Student: How does an antibody grip a site where nonpolar side chains on strands lie beside a positively charged loop with exposed backbone groups? The target is a Por secretion system C-terminal sorting domain-containing protein from Bacteroides, and the binder is an antibody Fv.

Target sequence: MEEHKSVTVKVDKAAGKIYVDGVLPNATLCLYHIRGKVVEVKQTQEESASFDLPCAGEYVLVVTHALSAPVVKQLVIE

Starting design: VH: QVQLVQSGAEVKKPGASVKVSCKAFGYTFTDNDIHWVRQAPGQGLEWVGWILIKFGVARYAQKFQGRVTMTRDTSISTAYMELSRLRSDDTAVYYCARQNHDLEGAFDSWGQGTMVTVSS VL: DIQMTQSPSSVSASVGDRVTIACQASQYIDKYLNWYQQRPGKAPQLLIYKASSLHSGVPSRFSGSGSGTDFTLTINSLQPEDFATYYCQQEAQLPRTFGGGTKLEIK

Predicted complex (target, then binder):
């Protein structure tokens, strides 16, 4: 079975945003601090989502969807 | 009380694989994460990796990338670490440790350790 | 990766002494540093988290201080049960990294 979703993440410090593209509609996105705190959980009806820029630190974005394997992206916010 | 109980000691030949289990008691398993840390005889502590228990996804130290797999089974509150293509310098005690989110991610509970010996 | 340097690598001291162990990070880690105690043949145990917070059940003779890159663990009035190896560990980024350890020997 072919799986080809390419989740991309862009940190825009000037805009104060994290942009996520390449997700499936109805995906759930969880922004997770490496020390264990969930920063935000959201679901999108689009193929994209955004988060407000959190405090400086290292984070993990987990993207889940009923029809795909979980995707994990590591982020460093300076 | 919170307790992590690991599987017993293993003796392996070079080139083999080992899978160590870590069963959690005394807390909701999916509320915290598990790290794996090893200690070669007479040596210090070395971080192997981290599994986000809720999601079943993991991150590994670069030196283990491609040889280690961390998984879990939430139905029996158990985490696993599998290390493949073993070599003699993988001889160590392997610990699982709980990352306690309420203590800023500190490892507040450790398993008793599993000795893995790799010898020809 | 953040390298953690502990000093000294070992120390001999008498019961009742004050002992200080240093830990230095290779880059800024704020207060995201933990201390662990490992007695011979045992798993490590958490002593101090977030540089200075004492974990539940840890005797008050233990204290931690520091921020940024330089940290210390202090044991006031050393007791025989404090014979162990002590490790610092940063949690500011992955991979998590430990200091090389300080072995405390009781004279």
């Amino acid at each position: 079975m072919e799986e080809h979703k390419s989740v991309t993440v862009k940190v825009d410090k000037a805009a104060g945003k994290i942009y996520v593209d390449g997700v499936l509609p109805n995906a759930t996105l969880c922004l997770y601090h490496i020390r264990g705190k969930v920063v935000e959980v959201k679901q999108t009806q689009e193929e994209s989502a955004s988060f407000d820029l959190p405090c400086a630190g290292e984070y993990v974005l987990v993207v889940t969807h009923a029809l795909s394997a979980p995707v994990v992206k590591q982020l460093v916010i300076e | 009380q919170v307790q992590l109980v690991q599987s017993g000691a293993e003796v392996k030949k070079p080139g083999a694989s080992v899978k160590v289990s870590c069963k959690a008691f005394g807390y909701t398993f999916t509320d915290n994460d598990i790290h794996w840390v090893r200690q070669a005889p007479g040596q210090g502590l070395e971080w192997v990796g981290w599994i986000l228990i809720k999601f079943g996804v993991a991150r590994y130290a670069q030196k283990f990338q491609g040889r280690v797999t961390m998984t879990r089974d939430t139905s029996i509150s158990t985490a696993y670490m599998e290390l493949s293509r073993l070599r003699s310098d993988d001889t160590a005690v392997y610990y699982c440790a709980r990352q306690n989110h309420d203590l800023e991610g500190a490892f507040d509970s450790w398993g008793q350790g599993t000795m893995v010996t790799v010898s020809s | 990766d953040i390298q953690m340097t502990q000093s000294p690598s070992s120390v001999s001291a008498s019961v009742g002494d004050r002992v200080t162990i240093a830990c230095q990070a290779s880059q800024y880690i704020d207060k995201y540093l933990n201390w662990y105690q490992q007695r011979p043949g045992k798993a490590p145990q958490l002593l101090i988290y977030k540089a200075s917070s004492l974990h539940s059940g840890v005797p008050s003779r233990f204290s931690g201080s520091g921020s940024g890159t330089d940290f210390t663990l202090t044991i006031n009035s050393l007791q025989p049960e404090d014979f162990a190896t002590y490790y610092c560990q940063q949690e500011a980024q992955l991979p998590r990294t430990f200091g090389g350890g300080t072995k405390l020997e009781i004279k």

Tutor: It has to cover nonpolar surface while offering partners to any polar groups it takes out of water. Every structure and outcome here is a computer prediction, with nothing measured. Numbering runs sequentially along each chain and follows no antibody scheme. Each mutant is made from, and compared with, the best design so far, which we call the template.

Student: What does heavy-chain L52I do in CDR-H2?

Tutor: It gives a predicted gain, and this mutant becomes the template. Leucine and isoleucine both rest against target Y32, a strand residue, so the contacts do not explain the difference. Isoleucine may simply fit the space beside the ring better.

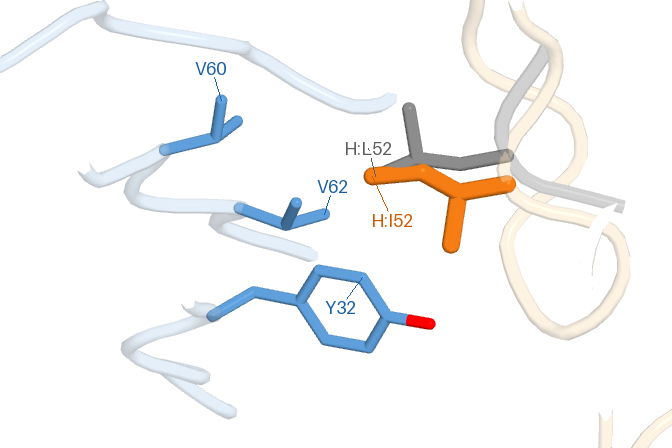
Heavy-chain L52I is shown with the old side chain in gray, the new one in orange, and target Y32, V60 and V62 in blue. The close-ups each come from a single predicted structure, whose polar contacts are dashed; some don't hold up in repeat predictions, and the text doesn't count them.

Student: What about heavy-chain I52Y/G105S?

Tutor: Predicted binding is far weaker. In the template, heavy-chain I52 lies against target Y32, and G105 in CDR-H3 just grazes target R35. The mutant cannot be placed reliably on the target, so its contacts are unknown. Both substitutions add bulk, which suggests crowding, but either could be responsible.

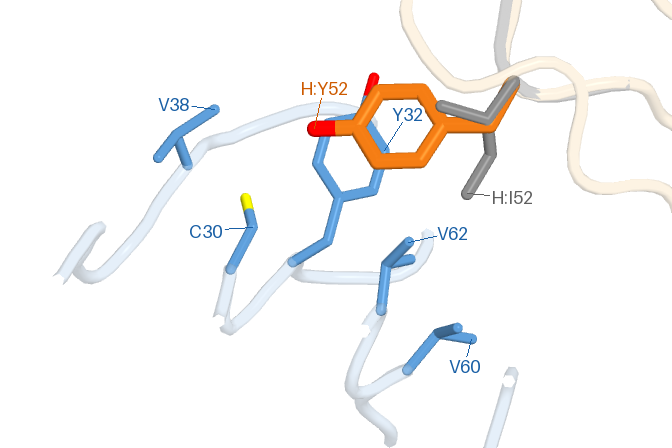
Heavy-chain I52Y is laid onto the template's pose, with target C30, Y32, V38, V60 and V62.

Student: And heavy-chain Q99N with light-chain L94G?

Tutor: That pair is expected to hurt. Heavy-chain Q99 in CDR-H3 hydrogen-bonds to the backbone of target I34 and leans on target R35, while the shorter asparagine hardly reaches that loop. In CDR-L3, glycine keeps the backbone hydrogen bond to target E58 but loses leucine's contact with target I34. Heavy-chain D33 and W50 also lose their packing against target Y32 and V60, respectively. The blame cannot be divided between the two substitutions.

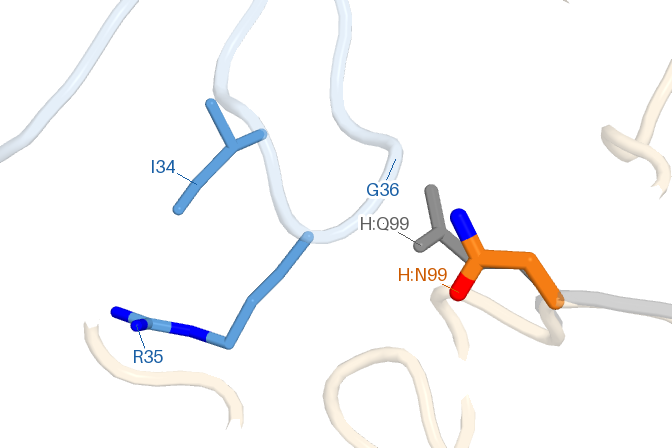
Heavy-chain Q99N appears beside target I34, R35 and G36.

Student: How does heavy-chain G105D with light-chain Y32W fare?

Tutor: The calculation strongly disfavors it. Light-chain Y32, in CDR-L1, both touches and hydrogen-bonds to target R35. Tryptophan is larger and lacks the hydroxyl, while aspartate adds bulk and charge where glycine only brushes that arginine. With no dependable structure for the mutant, both remain possible causes.

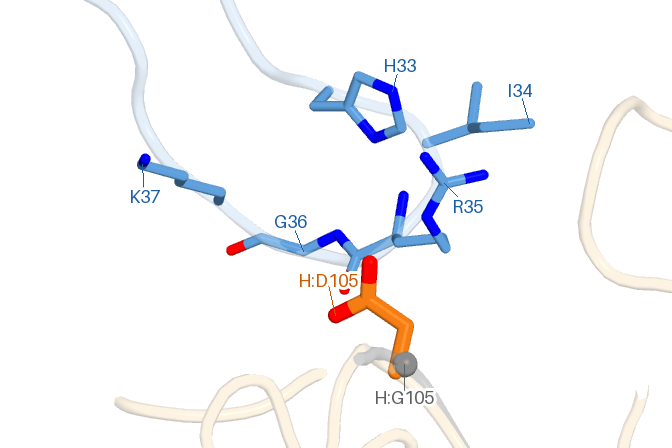
Heavy-chain G105D is overlaid on the template's pose, near target H33, I34, R35, G36 and K37.

Student: What happens with light-chain L94I?

Tutor: Computed binding is about the same, so the template keeps leucine. Either side chain sits against target I34, and the backbone hydrogen bond to target E58 persists. The two isomers appear to do the same job here.

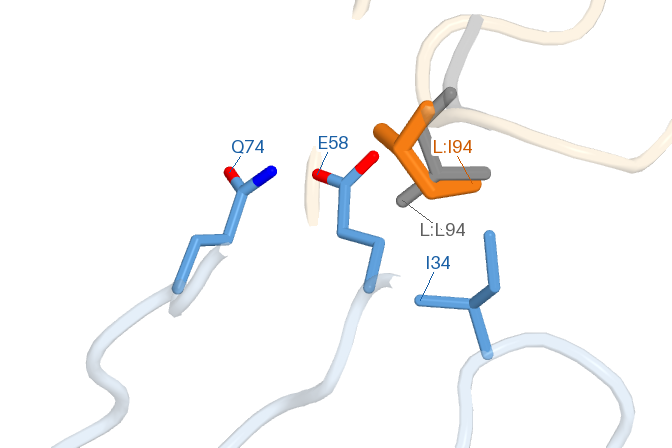
Light-chain L94I is drawn with target I34, E58 and Q74.

Student: And heavy-chain I52M?

Tutor: The prediction hardly moves, and isoleucine stays. Methionine touches target V60 as well as Y32, and heavy-chain F55 gains contact with that tyrosine, but light-chain Y32 loses its hydrogen bond to target R35. These changes may offset each other. Since unbranched methionine matches isoleucine, branching does not seem to be required.

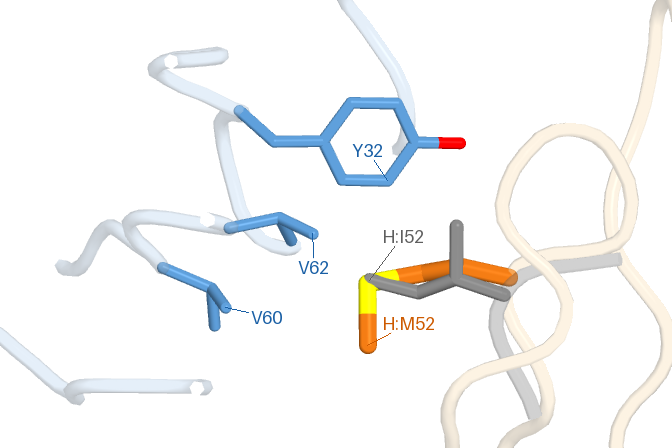
Heavy-chain I52M is shown with target Y32, V60 and V62.

Student: What does heavy-chain I52E do?

Tutor: It brings a large predicted loss. No trustworthy bound arrangement emerges, but the isoleucine it replaces covers part of target Y32. A likely reason is that a carboxylate pays heavily to shed water against such a nonpolar surface.

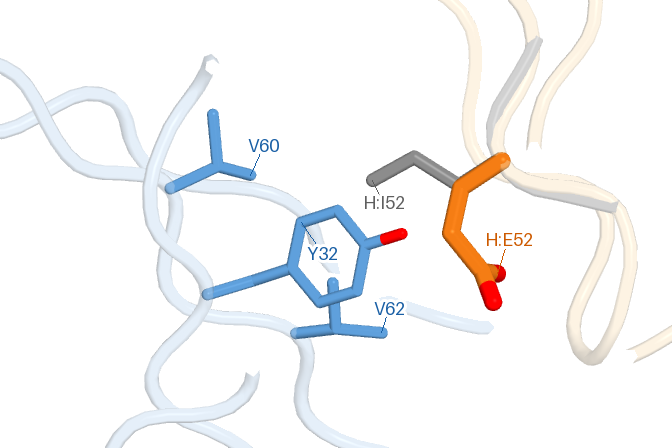
Heavy-chain I52E is placed on the template's pose, beside target Y32, V60 and V62.

Student: How about light-chain E91N in CDR-L3?

Tutor: Predicted binding is far stronger, and the substitution joins heavy-chain L52I in the template. Both residues lie against target R35 and hydrogen-bond to it through their own backbone, so the contacts alone give no reason. Glutamate might look like the natural partner for arginine, yet it forms no salt bridge in the model. My inference is that a smaller, neutral amide keeps the useful contacts without the cost of partly burying a charge.

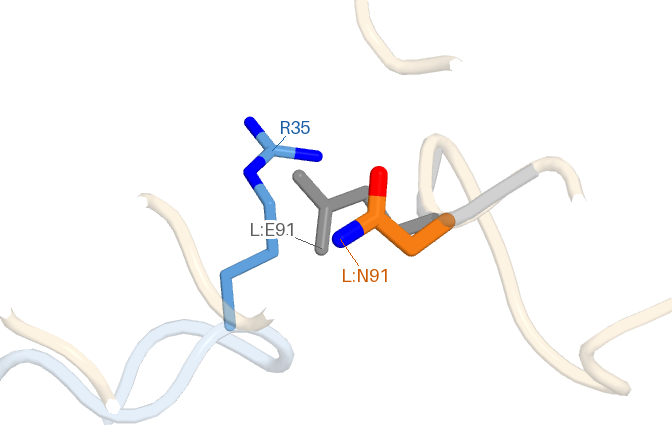
Light-chain E91N appears next to target R35.

Student: What comes of heavy-chain Q99I with light-chain N91G?

Tutor: Computed binding goes down sharply. Isoleucine still touches target R35, but its side chain cannot make glutamine's hydrogen bonds to the backbone of target I34 and R35. Glycine keeps its backbone bond to that arginine and gives up the packing. Heavy-chain H101 gains contact with target K37, while heavy-chain W50 leaves target V60. Both substitutions loosen the hold on the loop, so both may contribute.

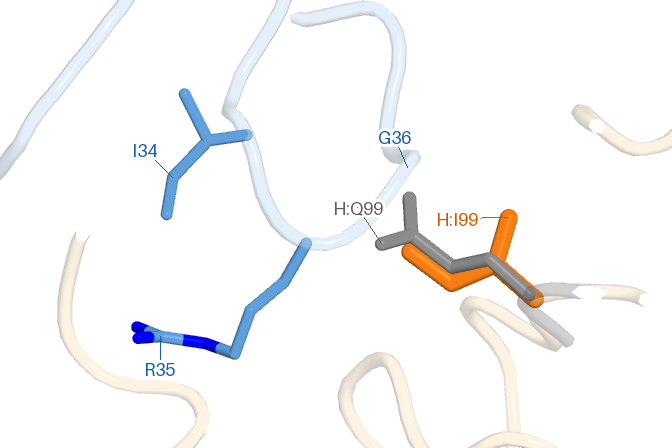
Heavy-chain Q99I is drawn with target I34, R35 and G36.

Student: And heavy-chain E104D?

Tutor: It is essentially neutral in the calculation and is not carried forward. This CDR-H3 glutamate only skims target R35 and K37, and aspartate skims R35 alone. Shortening a side chain with so little contact plausibly costs little.

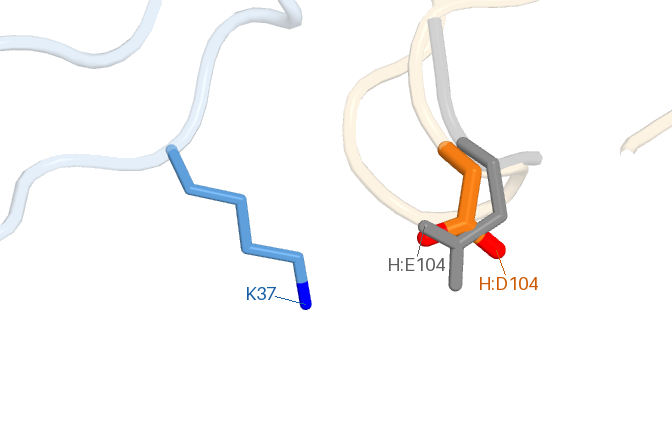
Heavy-chain E104D is shown with target K37.

Student: What about heavy-chain V57L with light-chain N91H?

Tutor: Together they are expected to hurt badly. In the template, heavy-chain V57 in CDR-H2 meets target P70 and V72, and light-chain N91 meets target R35. Both replacements are larger and might not fit, but the mutant's placement is too uncertain to show which one matters.

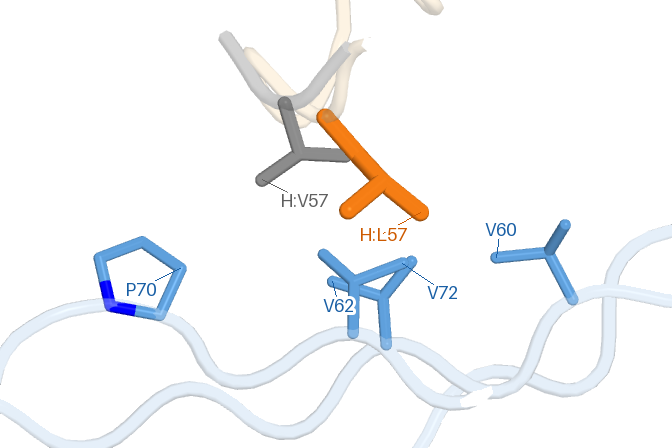
Heavy-chain V57L is superimposed on the template's pose, with target V60, V62, P70 and V72.

Student: How does light-chain L94D turn out?

Tutor: Predicted binding is roughly unchanged, and leucine remains. Aspartate loses the contact with target I34 and puts a negative charge near target E58, though the backbone hydrogen bond survives. Meanwhile, heavy-chain R59 forms a salt bridge with that glutamate and shifts its packing from target V72 to Q74. Heavy-chain I52 replaces W50 against target V60, and heavy-chain V57 leaves target P70. The new salt bridge may help compensate for the repulsion.

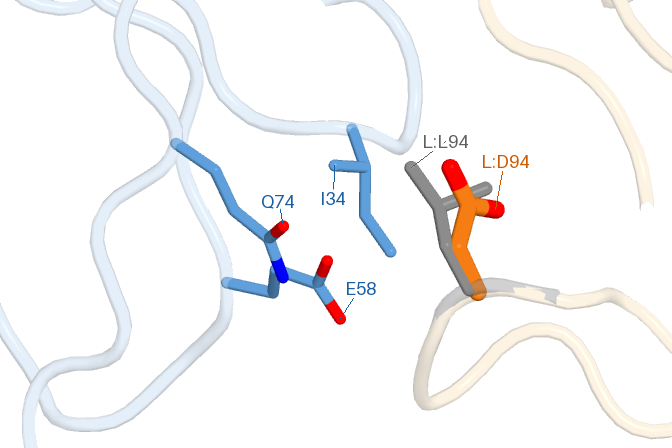
Light-chain L94D appears with target I34, E58 and Q74.

Student: And light-chain A92G/L94S?

Tutor: There is no clear predicted gain or loss, so neither is kept. Light-chain position 92 scarcely reaches target I34 and R35 with either residue. Serine gives up leucine's packing against target I34 and E58, but adds a side-chain hydrogen bond to E58 alongside the backbone one. Light-chain R96 now touches target I34, and heavy-chain I52 again takes over target V60 from heavy-chain W50. Other residues seem able to make up for a smaller side chain here.

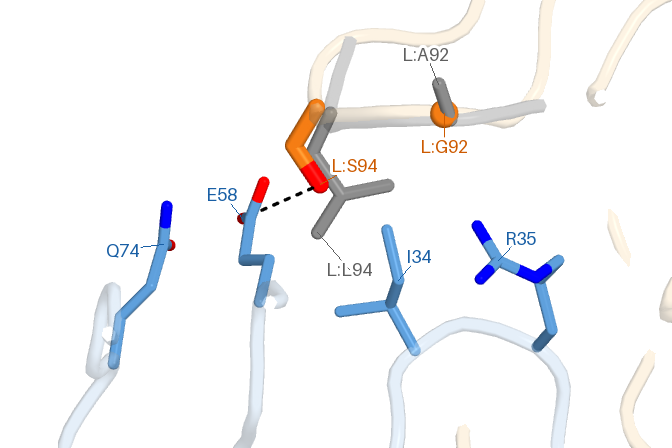
Light-chain A92G/L94S is drawn with target I34, R35, E58 and Q74.

Student: What happens with heavy-chain G105D and light-chain L94I?

Tutor: The predicted loss is large. No reliable complex is available to show the new contacts. Light-chain L94I alone is neutral on an earlier template, where it keeps its contacts with target I34 and E58, so suspicion falls on heavy-chain G105D. There may be no room for a side chain beside target R35, or CDR-H3 may need a backbone shape that glycine allows.

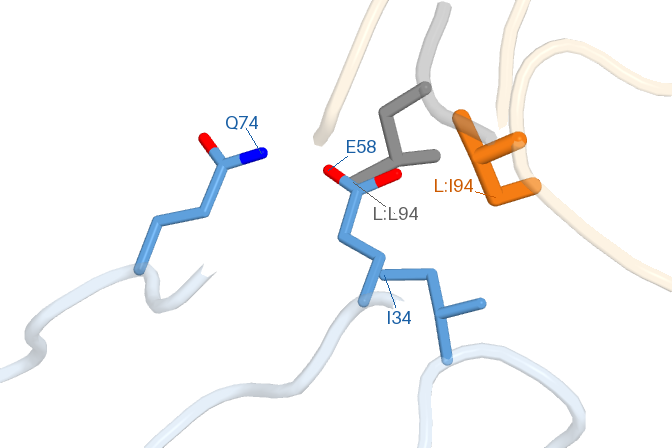
Light-chain L94I is shown beside target I34, E58 and Q74.

Student: What about heavy-chain F55L/H101K?

Tutor: Computed binding goes up, and both substitutions enter the template. In CDR-H2, leucine covers target C30 and V62 as phenylalanine does, and nearby heavy-chain V57 gains contact with target V62. In CDR-H3, lysine takes histidine's place against target G36. The smaller leucine may let CDR-H2 settle closer to the strands, but neither substitution appears alone, so the credit belongs to the pair.

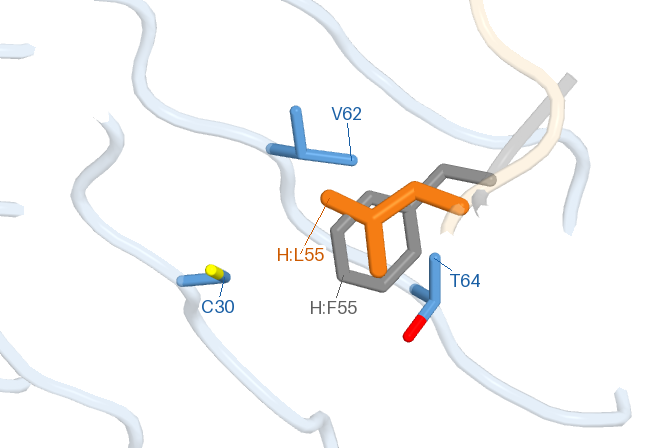
Heavy-chain F55L appears with target C30, V62 and T64.

Student: And heavy-chain I52T?

Tutor: It is heavily disfavored by the calculation. Threonine still touches target Y32, so no lost contact explains the result. It branches like isoleucine but is smaller and carries a hydroxyl, which suggests that this position depends on having enough nonpolar surface against the ring.

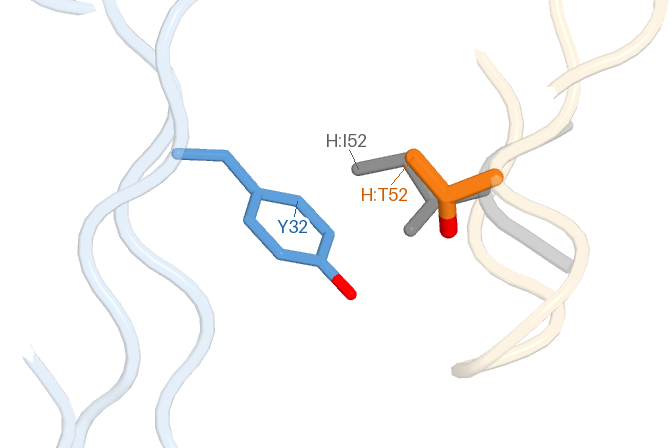
Heavy-chain I52T is drawn beside target Y32.

Student: How does heavy-chain R59S with light-chain R96Q do?

Tutor: Predicted binding is weaker. Heavy-chain R59 in CDR-H2 lies along target V72 and hydrogen-bonds to target Q74, while light-chain R96 in CDR-L3 bonds to the backbone of target I34. Neither shorter replacement keeps a lasting contact with the target, and heavy-chain W50 loses target V60. Arginine's reach probably matters at one or both positions.

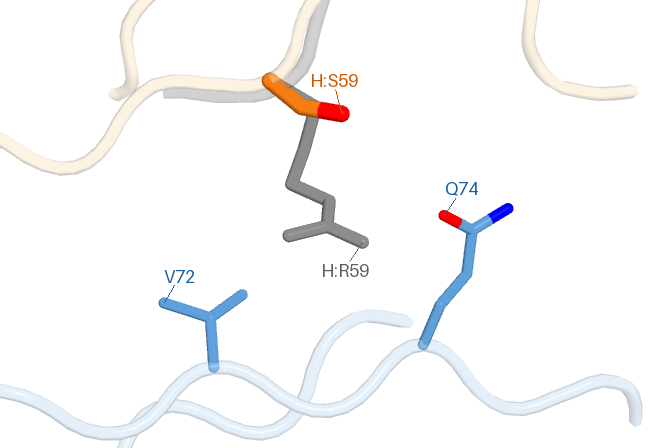
Heavy-chain R59S is shown with target V72 and Q74.

Student: What does heavy-chain Q99D do?

Tutor: Computed binding goes down steeply. Glutamine's hydrogen bonds to the backbone of target I34 and R35 disappear, and aspartate only brushes those residues. Like asparagine, it seems too short, and it also lacks an amide to donate a hydrogen bond. A charge opposite to that of target R35 apparently cannot make up for this.

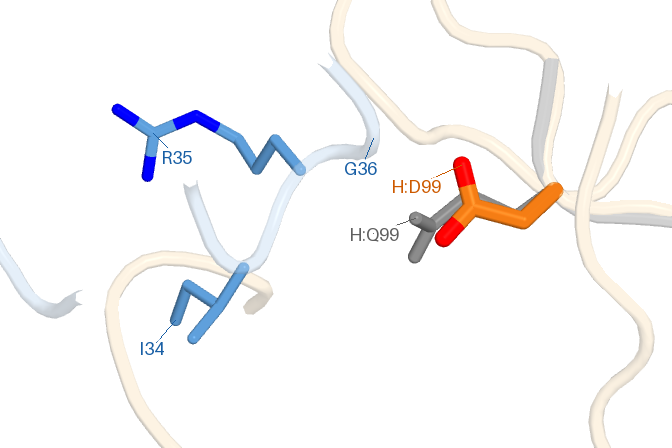
Heavy-chain Q99D appears beside target I34, R35 and G36.

Student: Which design comes out best overall?

Tutor: The one carrying heavy-chain L52I/F55L/H101K and light-chain E91N. Its predicted binding is far stronger than the starting design's, and its interface is modelled with confidence.

Final design: VH: QVQLVQSGAEVKKPGASVKVSCKAFGYTFTDNDIHWVRQAPGQGLEWVGWIIIKLGVARYAQKFQGRVTMTRDTSISTAYMELSRLRSDDTAVYYCARQNKDLEGAFDSWGQGTMVTVSS VL: DIQMTQSPSSVSASVGDRVTIACQASQYIDKYLNWYQQRPGKAPQLLIYKASSLHSGVPSRFSGSGSGTDFTLTINSLQPEDFATYYCQQNAQLPRTFGGGTKLEIK

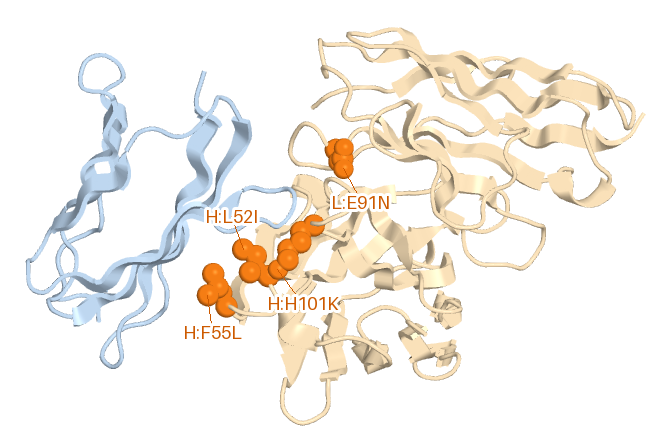
The whole final complex is shown with the target in pale blue, the binder in pale orange, and side chains that differ from the start as orange spheres.

Student: So what does this target want from a binder?

Tutor: Over the strands, the predictions favor a nonpolar CDR-H2 surface. Heavy-chain W50, I52, L55 and V57 together cover target C30, Y32, V60, V62 and V72, with heavy-chain D33 hydrogen-bonding to the tyrosine. Heavy-chain position 52 does best with isoleucine or methionine, and poorly with threonine or glutamate.

At the loop around target R35, they favor neutral amides: glutamine at heavy-chain 99, long enough to reach the target backbone, and asparagine at light-chain 91. The favored design also keeps light-chain Y32 on that arginine, heavy-chain K101 on target G36, and the long arginines at heavy-chain 59 and light-chain 96, although the evidence for these comes from paired substitutions. Light-chain 94 tolerates varied side chains, probably because its hydrogen bond uses the backbone, and heavy-chain 104 accepts either acid.

The predictions argue for leaving glycine at heavy-chain 105, since every pair that replaces it fares badly. They also argue against putting an acid at heavy-chain 99 or light-chain 91 merely because the target loop is positive. Reach, fit and hydrogen bonding appear to count for more there than opposite charge.